# Mutating a nanobody against an FMN-binding protein

The target was a pyridoxamine 5'-phosphate oxidase-related FMN-binding protein from Sphingobacteriaceae: MENNHDSSVENLKGQEAIEKLNTLVEKAKTCFFCTGIKTGIPANAIPMTALEVDDRGNIWFISKKDSTKNKDIEQDPFTHLFFQGSTYSNFLSVYGISEIIIDQNKLDKLWDSSFNTWFESKEDPNITLIKLIPSEAHYWESKNGHLITLAQIALSGFLGEANDVGREGDLEI

The starting binder was a 115-residue nanobody: QVQLQESGGGLVQAGGSLRLSCAVSGITVSRAIMYWYRQAPGKQRELVAIIVNALETIYADSAKGRFTISRDNTKNTVYLQMDNLKPEDTAVYYCNARRRPDQYWGQGTQVTVSS

Backbone model:
Amino acid sequence: MENNHDSSVENLKGQEAIEKLNTLVEKAKTCFFCTGIKTGIPANAIPMTALEVDDRGNIWFISKKDSTKNKDIEQDPFTHLFFQGSTYSNFLSVYGISEIIIDQNKLDKLWDSSFNTWFESKEDPNITLIKLIPSEAHYWESKNGHLITLAQIALSGFLGEANDVGREGDLEI
Amino acid sequence: QVQLQESGGGLVQAGGSLRLSCAVSGITVSRAIMYWYRQAPGKQRELVAIIVNALETIYADSAKGRFTISRDNTKNTVYLQMDNLKPEDTAVYYCNARRRPDQYWGQGTQVTVSS
Repeated sequence: MENNHDSSVENLKGQEAIEKLNTLVEKAKTCFFCTGIKTGIPANAIPMTALEVDDRGNIWFISKKDSTKNKDIEQDPFTHLFFQGSTYSNFLSVYGISEIIIDQNKLDKLWDSSFNTWFESKEDPNITLIKLIPSEAHYWESKNGHLITLAQIALSGFLGEANDVGREGDLEI
Repeated sequence: QVQLQESGGGLVQAGGSLRLSCAVSGITVSRAIMYWYRQAPGKQRELVAIIVNALETIYADSAKGRFTISRDNTKNTVYLQMDNLKPEDTAVYYCNARRRPDQYWGQGTQVTVSS
């Protein structure tokens, strides 16, 4: 059951959109990373951890050179990301173009020792970065960051005051 | 209904410049990924430039340093400024908009670069 009767639309643009994007990505940390997006064919959807939202709004990931997702991106770079930051709030949909990047300096800045599970070192030639450049993004959240209950919705109707308990909007960079 | 209309093509001598325009109706250019493609006679259509959002553009190697894609959101129009034109730039140039789940093509504008 959805706890939100109405949503308030708050579209953000430019720097405010980038800041909101960063906040939502940092809260969720992981997403489904979807490639091979075609009508009538299931997309490849895999869980991935976002490493960073940079100051231009691009979202960075680490990947293996020969992975299925890298092959998908080389054939068709359109990518859809789905983040969820909590059970009922902080949802984010990001659609855009992925680029495969080989850049040791950027990798050095993003590297974490947990990556040794998949790579011997940060000099491993099988490492690539993925930069997702957003084109369309939309978010959904509860107002004031709190979960909304059926009791809160019922009380607003009983008191004759309708409170809009959710917010959503486009993030336009 | 969505329409893309290119203009600004023509005949120009090598070394010259042209500015192509793509007037768009039915969708908002700032909410789409906008492309320029070109197709020379007997060749496959090839990418020239992409504007993904307000901050990010991508250029084919053949265009880098000579061509600039831009947009004017108040006119809902995308431009391709082409400088230092070469005979090999001769082609029909197409504007393309992609906004999920659809994409839209213009009918193209001819650019001819004489030596």

The site was a patch of target strands bearing Phe78, Tyr95, Ile97 and Ile133, bordered by charged residues including Arg56, Glu136, Asp170 and Glu172. All three binding loops of the nanobody (CDR1, CDR2 and CDR3) touched it.

All structures and binding effects here were computed, not measured. Numbering runs sequentially along each chain, not by an antibody scheme. Each variant was made by mutating the incumbent, the best binder so far.

## 1. Position 103

Glutamate in place of Gln103 was predicted to leave binding about the same, so the incumbent stayed. Neither side chain at this CDR3 position made a lasting target contact.

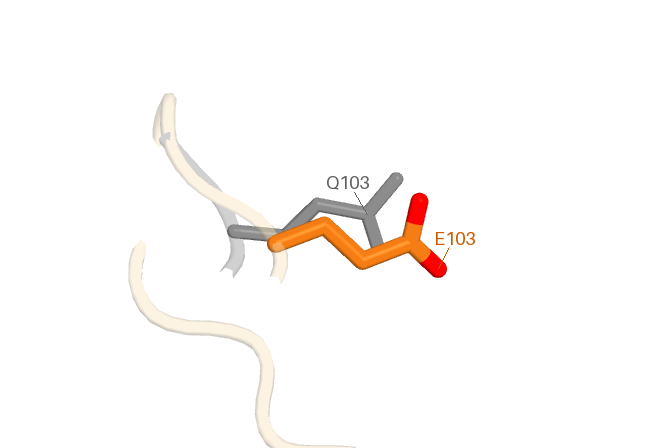
Glutamate (orange) in place of Gln103 (gray), with no target residue (blue in other close-ups) near enough to draw. These views use one predicted model apiece and draw its polar contacts as dashes; only those that persist from model to model count as bonds in the text.

## 2. Positions 55 and 56

Tryptophan in place of Leu55 and glutamine in place of Glu56 were predicted to weaken binding greatly. In the incumbent's CDR2, Leu55 lay against target Arg56 and Ile173, while Glu56 formed a salt bridge with that arginine. Added bulk or lost charge could have been responsible, but the variant could not be placed reliably.

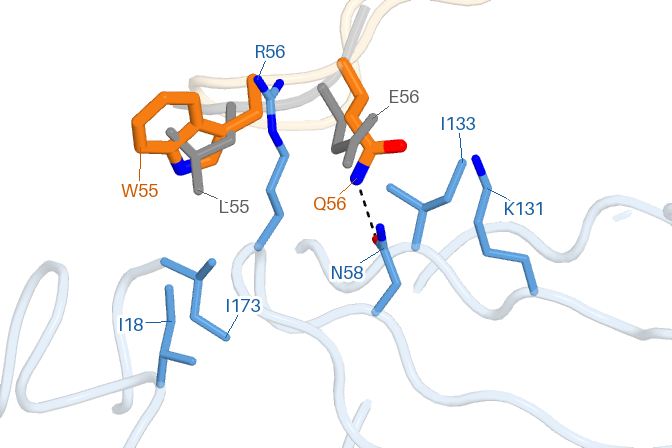
Tryptophan 55 and glutamine 56 near target Arg56, Asn58 and Ile173.

## 3. Positions 33, 53 and 58

This variant put arginine in place of Ile33, leucine in place of Asn53 and alanine in place of Ile58. Predicted binding weakened sharply, and no dependable complex emerged. Ile33 in CDR1 had rested on target Phe78, Ile97 and Ser135. In CDR2, Asn53 had hydrogen-bonded to the backbone of target Pro134, and Ile58 had touched target Glu99. Burying a charge while removing a hydrogen bond was plausibly costly.

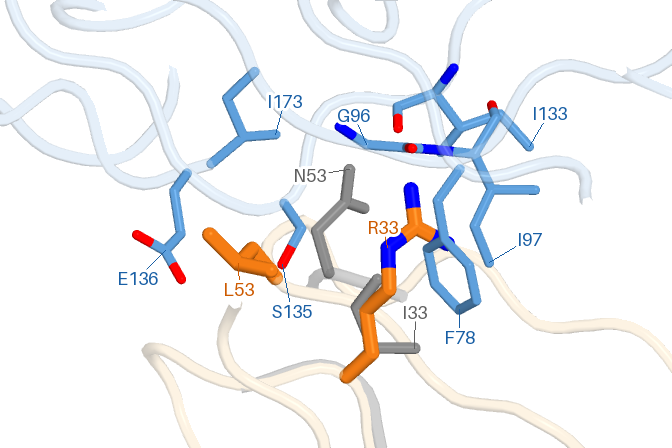
Arginine 33 and leucine 53, overlaid on the earlier pose, near target Phe78, Ile97 and Ile173.

## 4. Positions 31 and 35

With alanine in place of Arg31 and aspartate in place of Tyr35, predicted binding hardly changed, and the incumbent remained. CDR1 lost its salt bridge to target Asp170 and the tyrosine's glancing contacts with target Phe78 and Ile97. Binder Ile50 and Val52 took over from Ile33 against target Ile97, perhaps compensating.

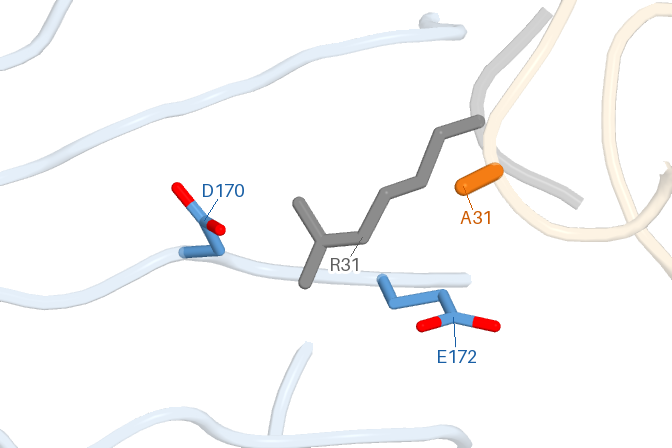
Alanine in place of Arg31, near target Asp170 and Glu172.

## 5. Position 58

Leucine in place of Ile58 made little difference to predicted binding and was not kept. The side chain shifted from target Glu99 to Ile133, suggesting room for either isomer.

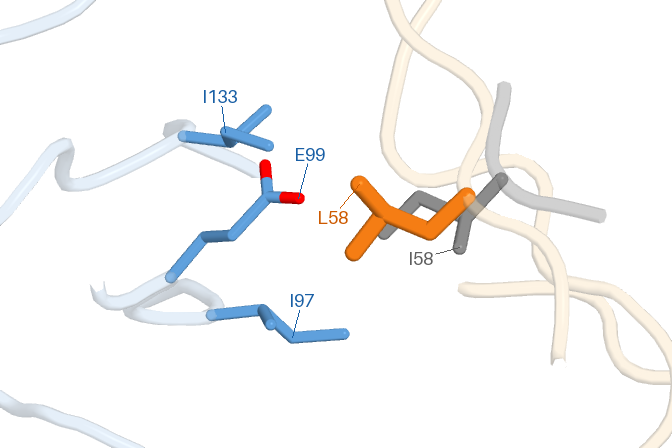
Leucine in place of Ile58, near target Ile97, Glu99 and Ile133.

## 6. Position 55

Isoleucine in place of Leu55 was predicted to preserve binding, leaving the incumbent unchanged. These similarly sized side chains both lay against target Arg56 and Ile173, and the binder's backbone hydrogen bond to that arginine survived.

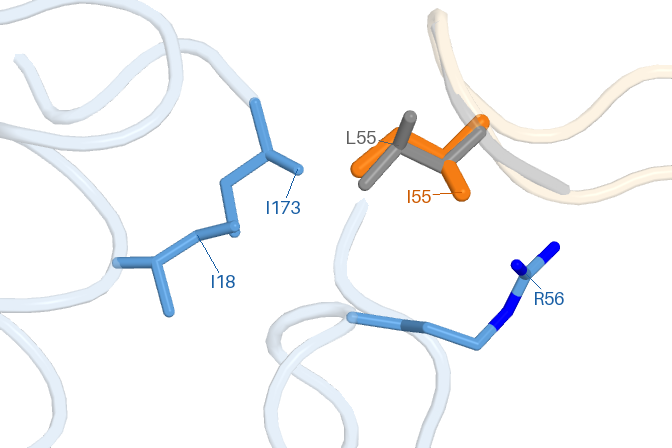
Isoleucine in place of Leu55, near target Ile18, Arg56 and Ile173.

## 7. Positions 33, 35 and 52

Aspartate in place of Ile33, serine in place of Tyr35 and proline in place of Val52 were predicted to weaken binding severely. The variant's placement was uncertain. Aspartate probably suited Ile33's nonpolar surroundings poorly, and proline may have distorted CDR2 where valine had met target Ile133.

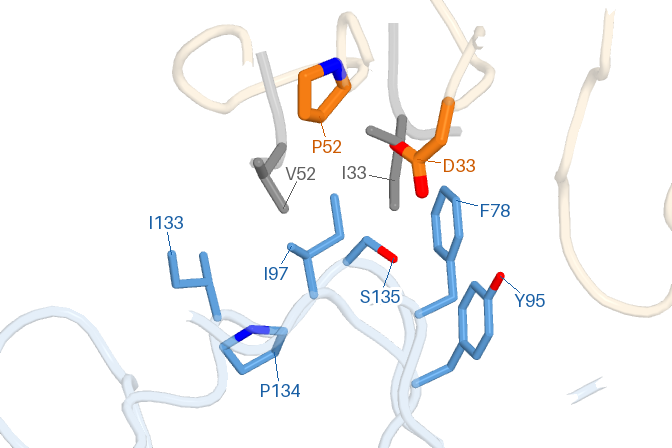
Aspartate 33 and proline 52 near target Phe78, Ile97 and Ile133.

## 8. Positions 56, 99 and 100

Histidine in place of Glu56, with lysine in place of both Arg99 and Arg100, greatly weakened predicted binding and left no trustworthy model. Glu56 had paired with target Arg56, and Arg100 in CDR3 with target Glu136, which Arg99 only grazed. Because the lysines conserved charge, the lost acid was a reasonable, though unisolated, suspect.

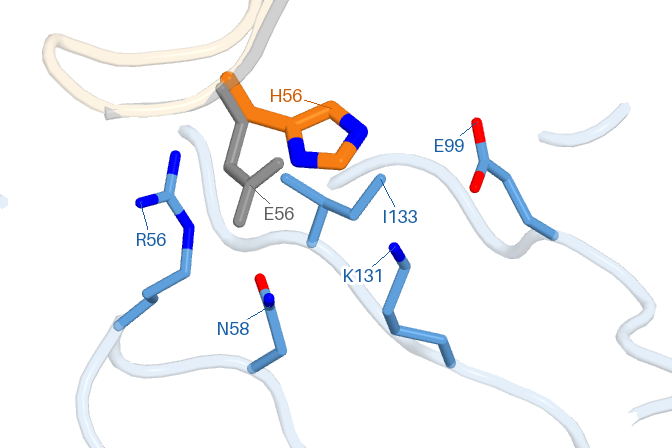
Histidine in place of Glu56, near target Arg56, Asn58 and Ile133.

## 9. Positions 52 and 100

Tryptophan in place of Val52 and lysine in place of Arg100 were predicted to weaken binding drastically. No reliable arrangement was found. Tryptophan may have overfilled the space beside target Ile133, although lysine might also have disturbed the arginine's contacts with target Tyr95 and Glu136.

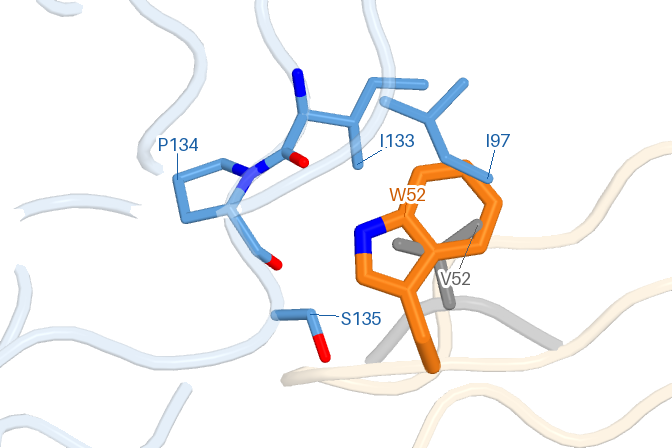
Tryptophan 52, overlaid on the earlier pose, near target Ile97, Ile133 and Ser135.

## 10. Positions 33 and 98

Methionine in place of Ile33 and glutamine in place of Arg98 were predicted to strengthen binding, and this variant became the incumbent. Flexible, nonpolar methionine maintained the packing against target Phe78 and Ile97. In CDR3, glutamine exchanged the arginine's contact with target Phe78 for a hydrogen bond to Tyr95. Binder Arg31 also gained a salt bridge to target Glu172. Neither mutation was tested alone.

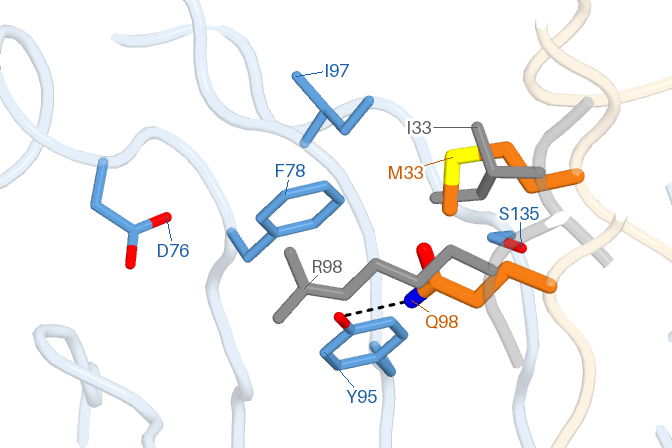
Methionine 33 and glutamine 98 near target Phe78, Tyr95 and Ile97.

## 11. Positions 31, 55 and 56

This variant carried glutamate in place of both Arg31 and Leu55, and isoleucine in place of Glu56. It was predicted to bind far more weakly and had no clear orientation. The mutations removed binder Glu56's salt bridge and put an acid where Arg31 had paired with target Asp170 and Glu172, probably turning attraction into repulsion.

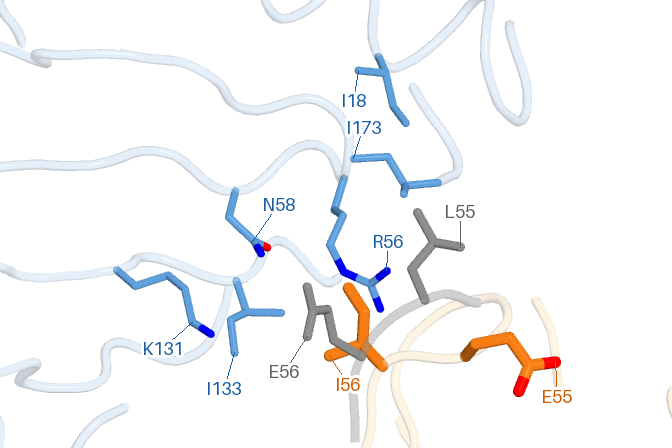
Glutamate 55 and isoleucine 56, overlaid on the earlier pose, near target Arg56, Asn58 and Ile173.

## 12. Positions 31, 99 and 100

Glutamate in place of Arg31, tyrosine in place of Arg99 and leucine in place of Arg100 were predicted to weaken binding greatly. Both CDR3 residues had contacted target Glu136, Arg100 through its backbone. Repulsion at binder position 31 was again plausible, but without a credible complex the cause remained open.

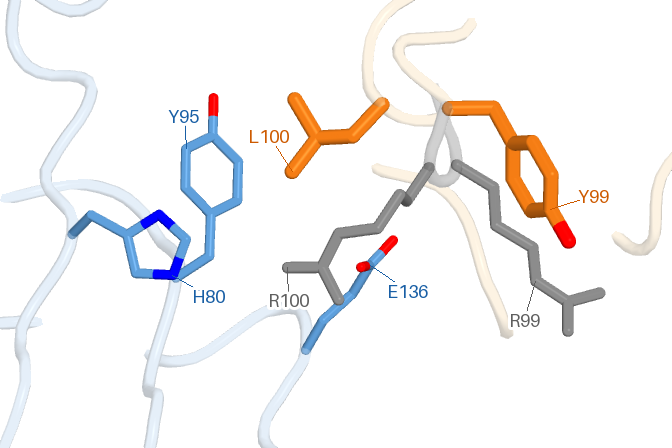
Tyrosine 99 and leucine 100 near target His80, Tyr95 and Glu136.

## 13. Positions 52 and 58

With leucine in place of Val52 and methionine in place of Ile58, predicted binding weakened sharply. Leucine kept target Ile133 but traded Ser135 for Ile97. Methionine lost target Ile133, and binder Leu55 parted from target Ile173. These modest shifts hinted at a displaced CDR2 but did not fully explain so large a loss.

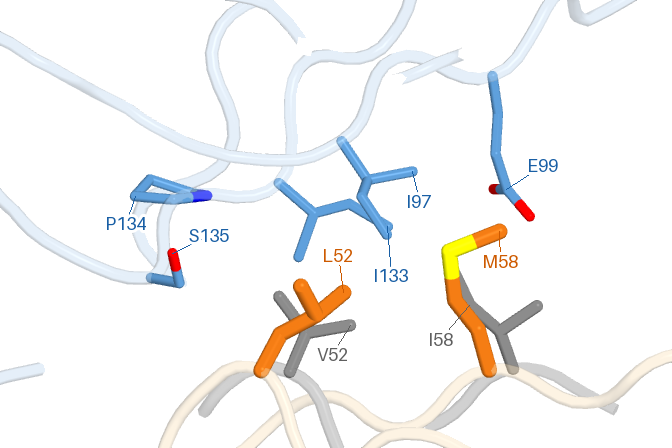
Leucine 52 and methionine 58 near target Ile97, Glu99, Ile133 and Ser135.

## 14. Position 35

Glycine in place of Tyr35 was predicted to strengthen binding and was carried forward. The tyrosine had leaned on target Phe78, whereas glycine made no persistent contact, and binder Arg31 lost its salt bridge to target Asp170. The contacts therefore did not explain the gain, although this single mutation showed that the ring was dispensable in the model.

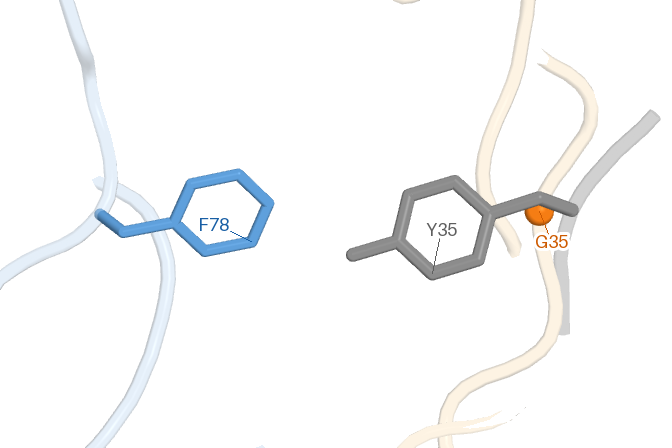
Glycine in place of Tyr35, near target Phe78.

## 15. Positions 100, 102 and 103

Isoleucine in place of Arg100, alanine in place of Asp102 and glutamate in place of Gln103 strengthened predicted binding, giving a new incumbent. Isoleucine gave up salt bridges to target Glu136 and Asp170, but kept the backbone hydrogen bond to Glu136 and added packing against target Tyr95. Binder position 102 had no steady contact before or after.

Binder Glu103 formed a salt bridge with target Lys38. The same mutation had been neutral in variant 1, so any benefit presumably depended on the other changes made since.

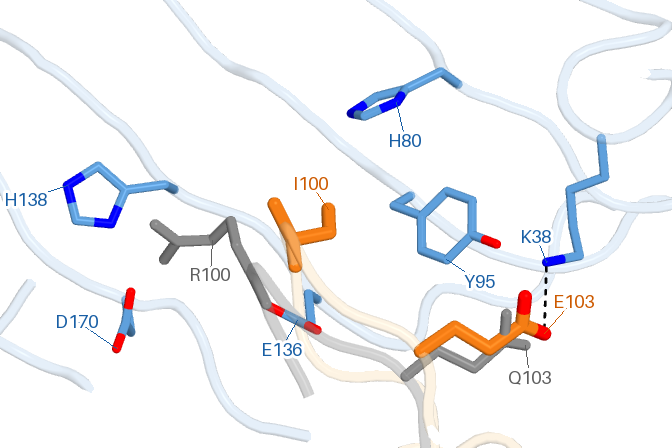
Isoleucine 100 and glutamate 103 near target Lys38, Tyr95 and Glu136.

## 16. Positions 53 and 98

Valine in place of Asn53 and tyrosine in place of Gln98 were predicted to weaken binding severely, and the variant could not be positioned with confidence. Valine's side chain could not hydrogen-bond to the backbone of target Pro134, and tyrosine may have been too bulky to reproduce glutamine's bond to target Tyr95.

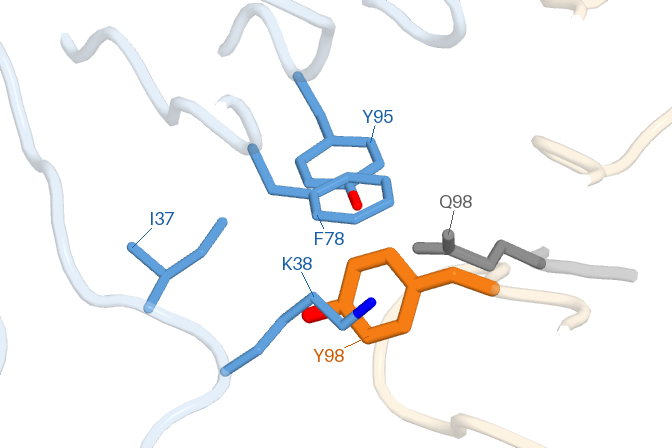
Tyrosine in place of Gln98, near target Lys38, Phe78 and Tyr95.

## 17. Positions 50, 53 and 56

Valine in place of Ile50, with tyrosine in place of both Asn53 and Glu56, gave far weaker predicted binding and no convincing complex. Ile50 had covered target Phe78 and Ile97, which valine might reach less well. The tyrosines probably disrupted CDR2's polar links to target Pro134, Arg56 and Asn58.

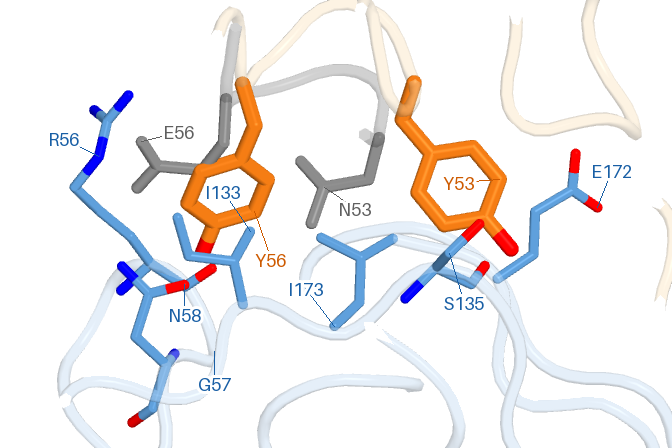
Tyrosines 53 and 56, overlaid on the earlier pose, near target Arg56, Asn58 and Ile173.

## The final design and the target's preferences

Variant 15 was the best overall and was predicted to bind far more strongly than the starting nanobody. It carried Met33, Gly35, Gln98, Ile100, Ala102 and Glu103: QVQLQESGGGLVQAGGSLRLSCAVSGITVSRAMMGWYRQAPGKQRELVAIIVNALETIYADSAKGRFTISRDNTKNTVYLQMDNLKPEDTAVYYCNAQRIPAEYWGQGTQVTVSS

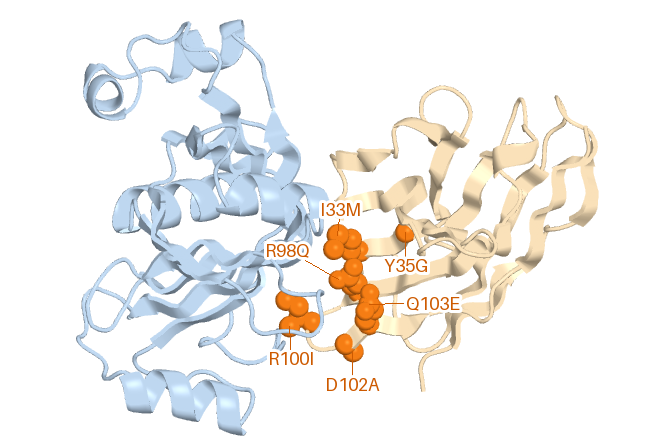
The final complex, with the target pale blue, the binder pale orange and the mutated side chains as orange spheres.

The predictions favored nonpolar binder residues, Met33, Ile50, Val52 and Ile58, over target Phe78, Ile97 and Ile133. Leucine and isoleucine served about equally at binder positions 55 and 58, and glycine was preferred to tyrosine at 35.

Around that core, they favored matched polar partners: Asn53 for the backbone of target Pro134, Glu56 for target Arg56 and Asn58, Arg31 for target Asp170 and Glu172, and Arg99 for target Glu136. The preferred CDR3 also set Gln98 and Ile100 against target Tyr95, and Glu103 beside target Lys38.

The predictions disfavored variants with a charge at binder position 33, an acid at 31, proline or a larger residue at 52, or any tested replacement of Asn53 or Glu56. Those mutations always came with others, so each warning remains an inference.